User: The target is the ribosomal subunit interface protein from Candidatus Doudnabacteria.

Target sequence: MNITIKTTNFKLTNAIREYVENKLKSLYRHSGKLQIARIELEFLETKHTGEKYRAEATVDAPHAVYRAESTMTDLYASIDTLIPKIVTQIEKNKEKSVSKNRKAQRELKAQQ

Starting nanobody, numbered sequentially: EVQLVESGGGLVQAGGSLRLSCVASGILIRSNSMAWYRQPPGNERDWVATIGRSYTAYADSVKGRFTVSRDNAKNTLYLQMNSLEPEDTATYYCWDVNKLIWGQGTLVTVSS

A model of the two together, with the target as the first chain:
């Protein structure tokens, strides 16, 4: 899986890169069909809520694109909260595909 | 084999308190980000709280009422739930962010 990481308003340190890559490695183990992960990390300064970190992932698979966003006051919390949102989309897509295949097989058998 | 086993759920009156436990085996929770999620009857799983190595984070709906913690010696994640409301009724799940693994769940019912 090819991983790109973009940061805005703060420096991408080696520690941050490794943290993101380790989380995405676990995600790839969960679904080996993932091809490209584009990660955007942004430091936000707002007048209302103070400083926050936005994390966004766009993950490409052969027949799907998974996208999630999370914004927390801690960068690592934003990254951690992002992951299960992607996992949920992958699992819903996997259930949909399995159900479709079972239905198609039943229909083929019924016609024969 | 990695397993997460939740316990401590039950029936409680509104305004009451419960402490949920999640015992991990096959992994050491001290190295991972761990989270609590909940699934209200007939709804999707909602994020509740996450504990990382250097942070804790909470959903807005539970801030000030719930506290996530862990005991590394017992390899156990906790959720202290105070000032419980009927809207807190759900099956509560433990989640390992690094291994992408759910526990079996423990049911919390808050009566009015």
């Amino acid at each position: 899986m090819n991983i790109t990481i973009k940061t805005t308003n703060f420096k991408l340190t080696n520690a941050i890169r490794e943290y993101v890559e380790n989380k995405l490695k676990s995600l790839y183990r969960h679904s080996g069909k993932l091809q490209i992960a584009r990660i955007e990390l942004e430091f936000l300064e707002t007048k209302h809520t103070g400083e926050k970190y936005r994390a966004e992932a766009t993950v490409d698979a052969p027949h799907a694109v998974y996208r999630a966003e999370s914004t927390m006051t801690d960068l690592y919390a934003s990254i951690d909260t992002l992951i299960p949102k992607i996992v949920t989309q992958i699992e819903k897509n996997k259930e949909k595909s399995v159900s479709k295949n079972r239905k198609a097989q039943r229909e083929l058998k019924a016609q024969q | 084999e990695v397993q997460l086993v939740e316990s401590g759920g039950g029936l409680v009156q509104a305004g009451g308190s419960l402490r949920l436990s999640c015992v991990a085996s096959g992994i050491l929770i001290r190295s991972n980000s761990m989270a609590w999620y909940r699934q209200p009857p007939g709804n999707e799983r909602d994020w509740v709280a996450t504990i990382g190595r250097s942070y804790t984070a909470y959903a807005d709906s539970v801030k000030g009422r719930f506290t996530v913690s862990r005991d590394n010696a017992k390899n156990t994640l906790y959720l202290q739930m105070n000032s419980l409301e009927p809207e807190d009724t759900a099956t509560y799940y433990c989640w390992d962010v690094n291994k992408l693994i759910w526990g079996q769940g423990t049911l919390v019912t808050v009566s009015s």

Advisor: All structures and binding outcomes here are in silico predictions, not measurements.

User: The first trial is S33D. The binder's Ser33, in CDR1, hydrogen-bonds to the target's Tyr19 and Asp80. Characterise the predicted binding outcome.

Advisor: Greatly impaired binding is predicted, and the variant has no reliable placement on the target. Aspartate probably puts a negative charge beside the target's Asp80, while giving up a hydroxyl that can donate a hydrogen bond.

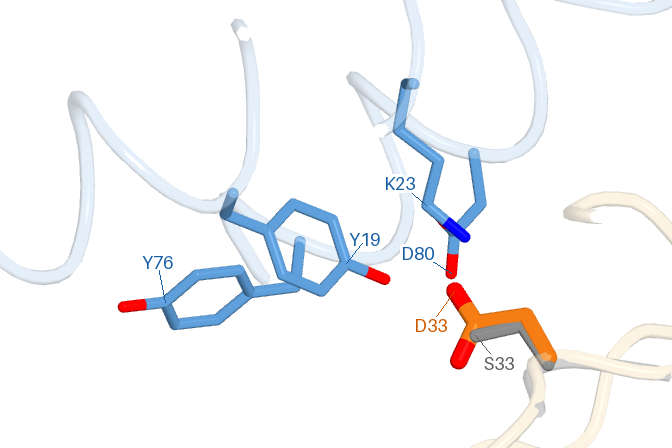
S33D overlaid on the parent's pose near Tyr19, Lys23, Tyr76 and Asp80, with the old side chain gray, the new one orange and target residues blue. Throughout, dashed lines are the polar contacts of just the one model drawn; the text goes by what most predictions agree on, which may be fewer bonds.

User: The binder's Thr50, in CDR2, makes no consistent contact with the target. Which direction does predicted affinity move with T50D?

Advisor: Sharply downward, with no dependable bound arrangement. Lost contacts cannot explain this, but the position lies near the target's Asp80, so charge repulsion is plausible.

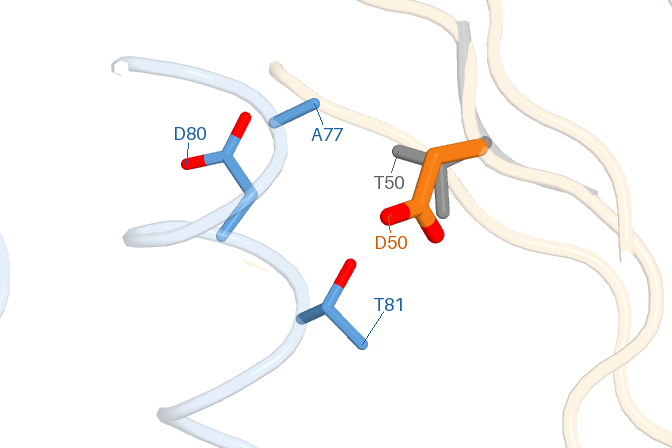
T50D overlaid on the parent's pose near the target's Ala77, Asp80 and Thr81.

User: The binder's Leu100, in CDR3, nestles against the target's Ser26, Leu27, His30 and Val87. Is L100E expected to increase affinity?

Advisor: No; a large decrease is expected, and the modelled complex becomes uncertain. Leucine covers a partly hydrophobic helical patch, where burying a carboxylate would probably cost it water without offering enough in return.

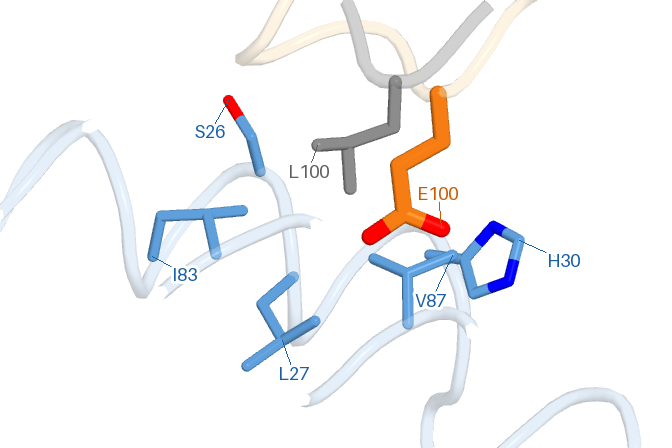
L100E overlaid on the parent's pose among the target's Ser26, Leu27, His30, Ile83 and Val87.

User: S33K replaces the binder serine that bonds to the target's Tyr19 and Asp80. Classify its predicted effect as affinity-enhancing, affinity-reducing or neutral.

Advisor: Strongly affinity-reducing in the prediction, with no trustworthy binding geometry. Lysine could in principle pair with Asp80, yet both charges now fare badly here. That suggests the site depends on serine's small size and hydroxyl.

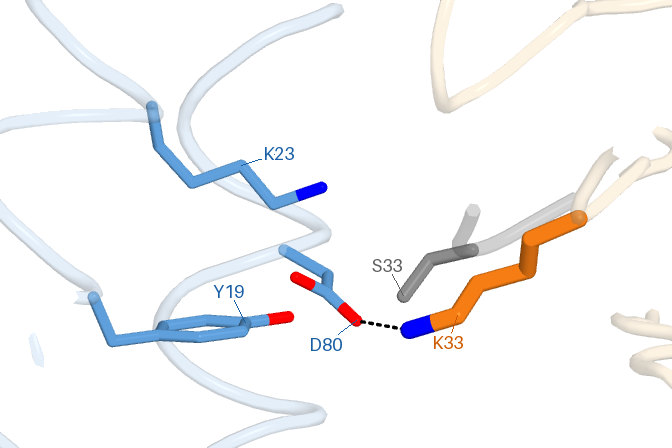
S33K beside the target's Tyr19, Lys23 and Asp80.

User: The binder's Arg53, in CDR2, has no lasting target contact. What is the predicted binding outcome of R53P?

Advisor: Improved binding is predicted, so R53P joins the parent sequence. Pro53 only grazes the target's Tyr19, which hardly explains the gain. Proline restricts the backbone and may steady the loop that carries the binder's Tyr55.

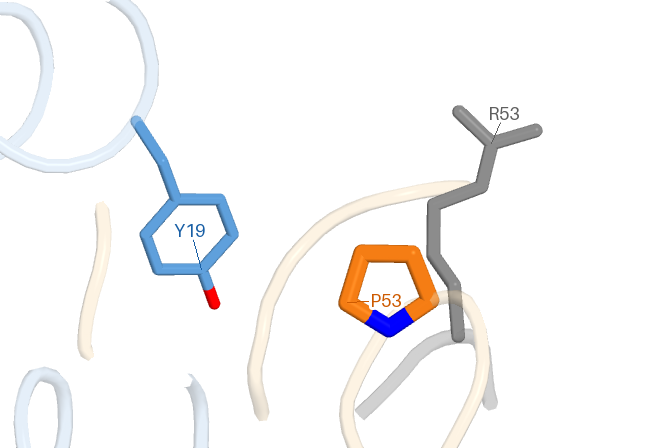
R53P near the target's Tyr19.

User: That Tyr55 lies against the target's Asp74, Tyr76 and Ala77 and hydrogen-bonds to Asp80. Which way does modelled affinity move with Y55D?

Advisor: Steeply downward, and the variant finds no convincing fit. Aspartate removes the broad aromatic surface and the hydroxyl, and probably adds repulsion from the two target aspartates.

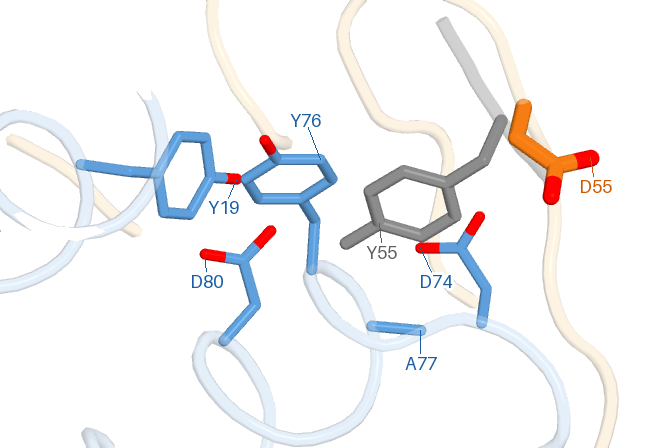
Y55D overlaid on the parent's pose near the target's Asp74, Tyr76, Ala77 and Asp80.

User: Y55S puts a smaller hydroxyl-bearing residue in place of the same binder tyrosine. Is it expected to increase affinity?

Advisor: No; a large decrease is expected, again without a reliable complex. Serine is uncharged, so repulsion cannot be the whole story at this position. It is probably too short to cover the target's Tyr76 and Ala77 or reach Asp80.

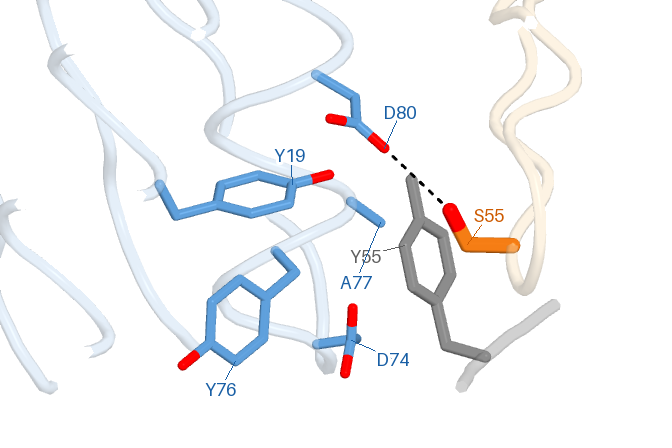
Y55S near the target's Asp74, Tyr76, Ala77 and Asp80.

User: Y55G removes that tyrosine's side chain altogether. How is this variant classified?

Advisor: Strongly affinity-reducing by prediction, with its placement unresolved. Glycine may also loosen the loop, but all three replacements lose the ring and its hydrogen bond to the target's Asp80, the likeliest common cause.

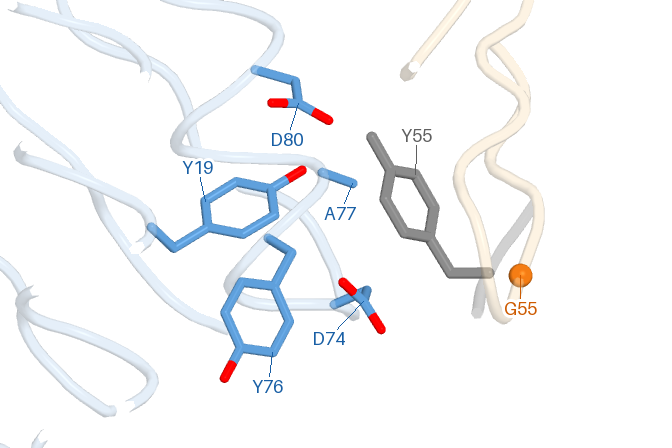
Y55G overlaid on the parent's pose near the target's Asp74, Tyr76, Ala77 and Asp80.

User: In the current parent sequence, Ser33 hydrogen-bonds to the target's Lys23 as well as Tyr19 and Asp80. Characterise the predicted outcome of S33E.

Advisor: Severely impaired binding is predicted, with no credible docked structure. Glutamate might pair with Lys23, but it also brings negative charge toward Asp80 and is probably too long to preserve serine's bonds.

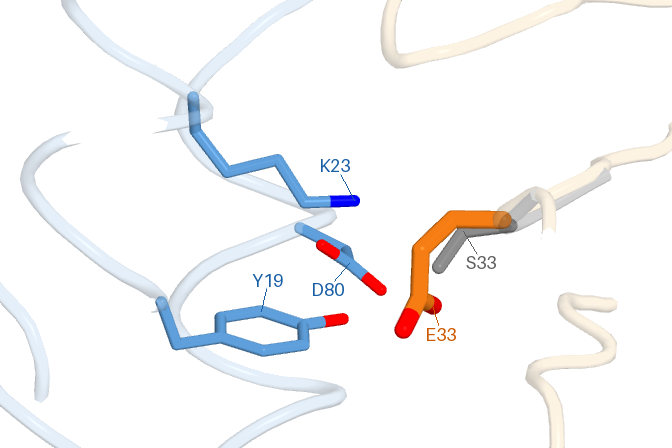
S33E overlaid on the parent's pose beside the target's Tyr19, Lys23 and Asp80.

User: The binder's Asn98, in CDR3, hydrogen-bonds to the target's Lys23 and has a backbone hydrogen bond with Ser26. Where does predicted affinity go with N98D?

Advisor: Upward, and the parent sequence now carries R53P and N98D. Asp98 rests against Lys23 and forms a salt bridge with it, while the backbone bond to Ser26 remains. Aspartate is nearly the same shape as asparagine, so it likely adds charge attraction without disturbing the fit.

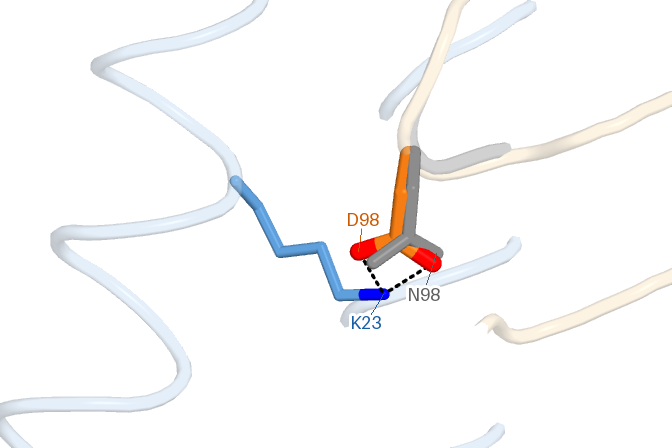
N98D beside the target's Lys23.

User: The binder's Ser31, in CDR1, does not regularly touch the target. Is S31R expected to increase affinity?

Advisor: No; essentially no change is expected, and the mutation is not kept. Arg31 finds no consistent partner either, probably because this position lies too far from the target.

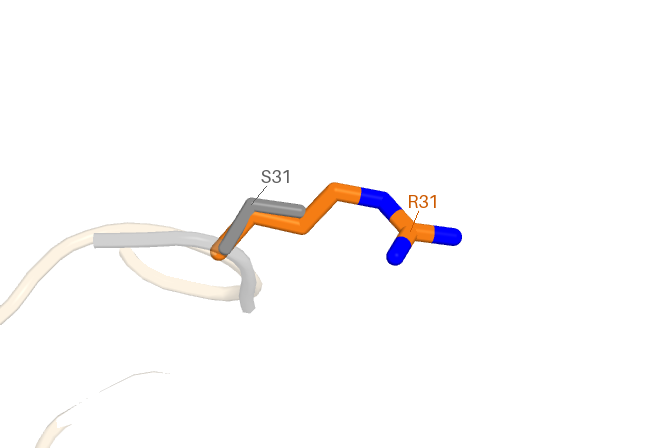
S31R, with no target residue close enough to be drawn.

User: D98L replaces the binder aspartate that has a salt bridge to the target's Lys23 and a backbone bond to Ser26. Is it predicted to be enhancing, reducing or neutral?

Advisor: Strongly affinity-reducing, and the predicted binding mode is no longer dependable. Leucine's side chain can form neither asparagine's hydrogen bond nor aspartate's salt bridge, so Lys23 presumably loses a valuable polar partner.

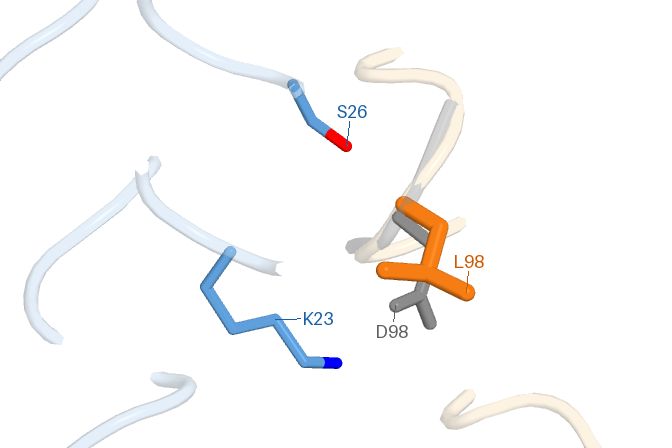
D98L near the target's Lys23 and Ser26.

User: S33L puts a hydrophobic residue where the binder's serine bonds to the target's Tyr19, Lys23 and Asp80. What binding outcome is predicted?

Advisor: Greatly impaired binding, with no well-defined complex predicted. Even an uncharged replacement fares badly, probably because leucine crowds these polar groups and offers them no side-chain hydrogen bonds.

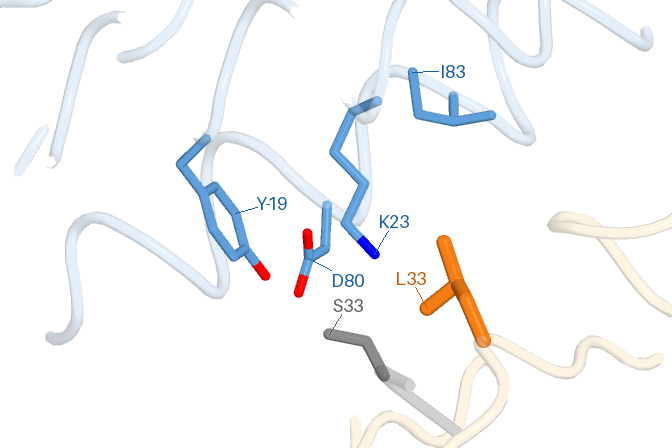
S33L among the target's Tyr19, Lys23, Asp80 and Ile83.

User: The binder's Val97, in CDR3, sits against the target's Asp80 and Ile83. Which direction does computed affinity move with V97Y?

Advisor: Far downward. Tyr97 still touches Asp80 but meets Pro84 instead of Ile83, and the binder's Ser33 loses its hydrogen bond to the target's Lys23. The ring may be too bulky for valine's space, disturbing the neighbouring polar network.

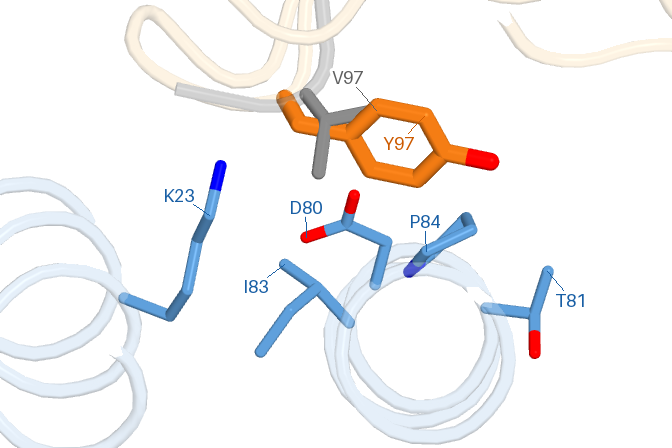
V97Y near the target's Lys23, Asp80, Ile83 and Pro84.

User: V97K places a positive charge at that same valine, next to the target's Asp80 and Ile83. Is it expected to increase affinity?

Advisor: No; a large decrease is expected, and no reliable arrangement emerges. Any attraction to Asp80 seems outweighed by poor fit, perhaps along with repulsion from the target's Lys23. Together with the tyrosine result, this suggests a site suited to a compact, nonpolar side chain.

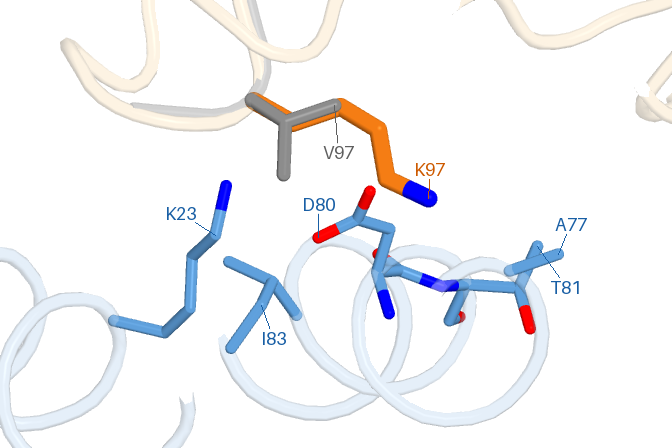
V97K overlaid on the parent's pose near the target's Lys23, Asp80 and Ile83.

User: S33Y retains a hydroxyl where the binder's serine bonds to the target's Tyr19, Lys23 and Asp80. Classify the predicted effect.

Advisor: Strongly affinity-reducing, with the modelled placement in doubt. Tyrosine holds its hydroxyl much farther from the backbone. Acidic, basic, aliphatic and aromatic replacements all exceed serine in size, so limited room is a plausible shared explanation.

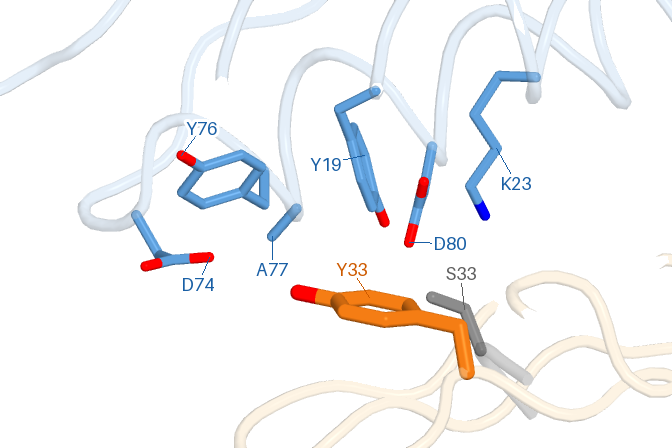
S33Y near the target's Tyr19, Lys23, Tyr76 and Asp80.

User: The binder's Trp95, in CDR3, contacts the target's Pro84 in the current parent sequence. Characterise the predicted outcome of W95L.

Advisor: Improved binding is predicted, and W95L is kept. Leu95 still contacts Pro84, while the target's Ile83 now meets the binder's Leu100 instead of Val97. The smaller hydrophobic side chain may let CDR3 settle more comfortably against the helix, though this exchange of contacts does not establish the cause.

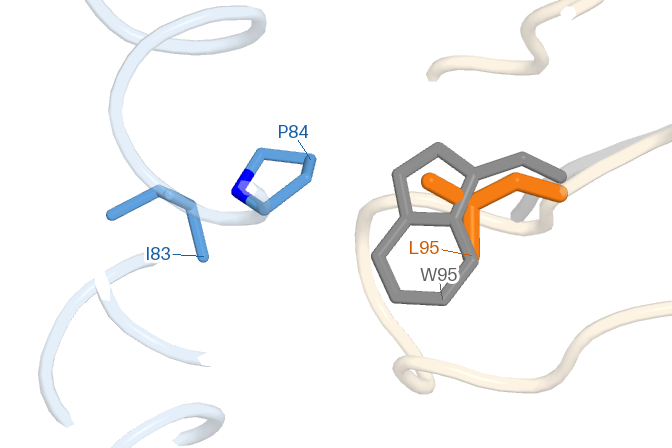
W95L beside the target's Ile83 and Pro84.

User: Which design is best overall?

Advisor: The one combining R53P, N98D and W95L. Its predicted binding is far better than the starting nanobody's, and its interface is modelled with confidence.

Final sequence: EVQLVESGGGLVQAGGSLRLSCVASGILIRSNSMAWYRQPPGNERDWVATIGPSYTAYADSVKGRFTVSRDNAKNTLYLQMNSLEPEDTATYYCLDVDKLIWGQGTLVTVSS

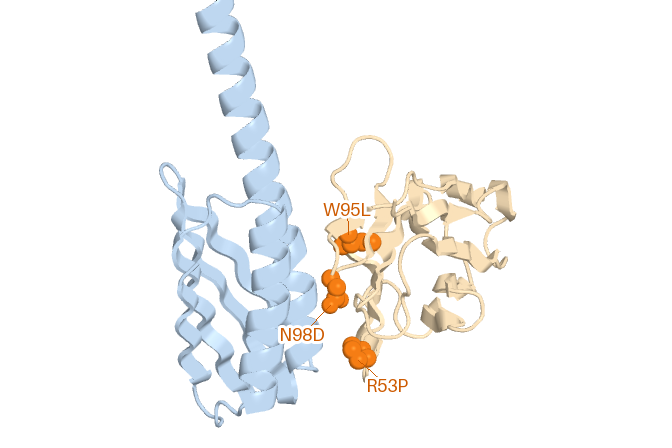
The whole final complex, with the target pale blue, the binder pale orange and side chains that differ from the start as orange spheres.

User: What does this target want from a binder?

Advisor: The predictions favor a close fit to its largely helical face. The polar core uses the binder's small Ser33 to bond with the target's Tyr19, Lys23 and Asp80. Binder Tyr55 covers the target's Asp74, Tyr76 and Ala77 and also bonds to Asp80, while binder Asp98 supplies a negative partner for Lys23.

Around these, the predictions favor modest hydrophobic side chains on the binder: Leu95 against the target's Pro84, Val97 against Asp80, and Leu100 across Ser26, Leu27, His30, Ile83 and Val87. Proline is preferred to arginine at binder position 53, possibly for loop shape.

The framework also makes contacts, though no trial tests them: binder Tyr37 meets the target's Pro84, Trp47 meets Met72 and Thr81, and Glu44 forms a salt bridge with Lys92.

On the binder, the predictions argue against larger residues at 33, bulky or long charged ones at 97, small ones at 55, a nonpolar one at 98, and acidic ones at 50 or 100. A nearby opposite charge appears to help only when the new side chain also fits.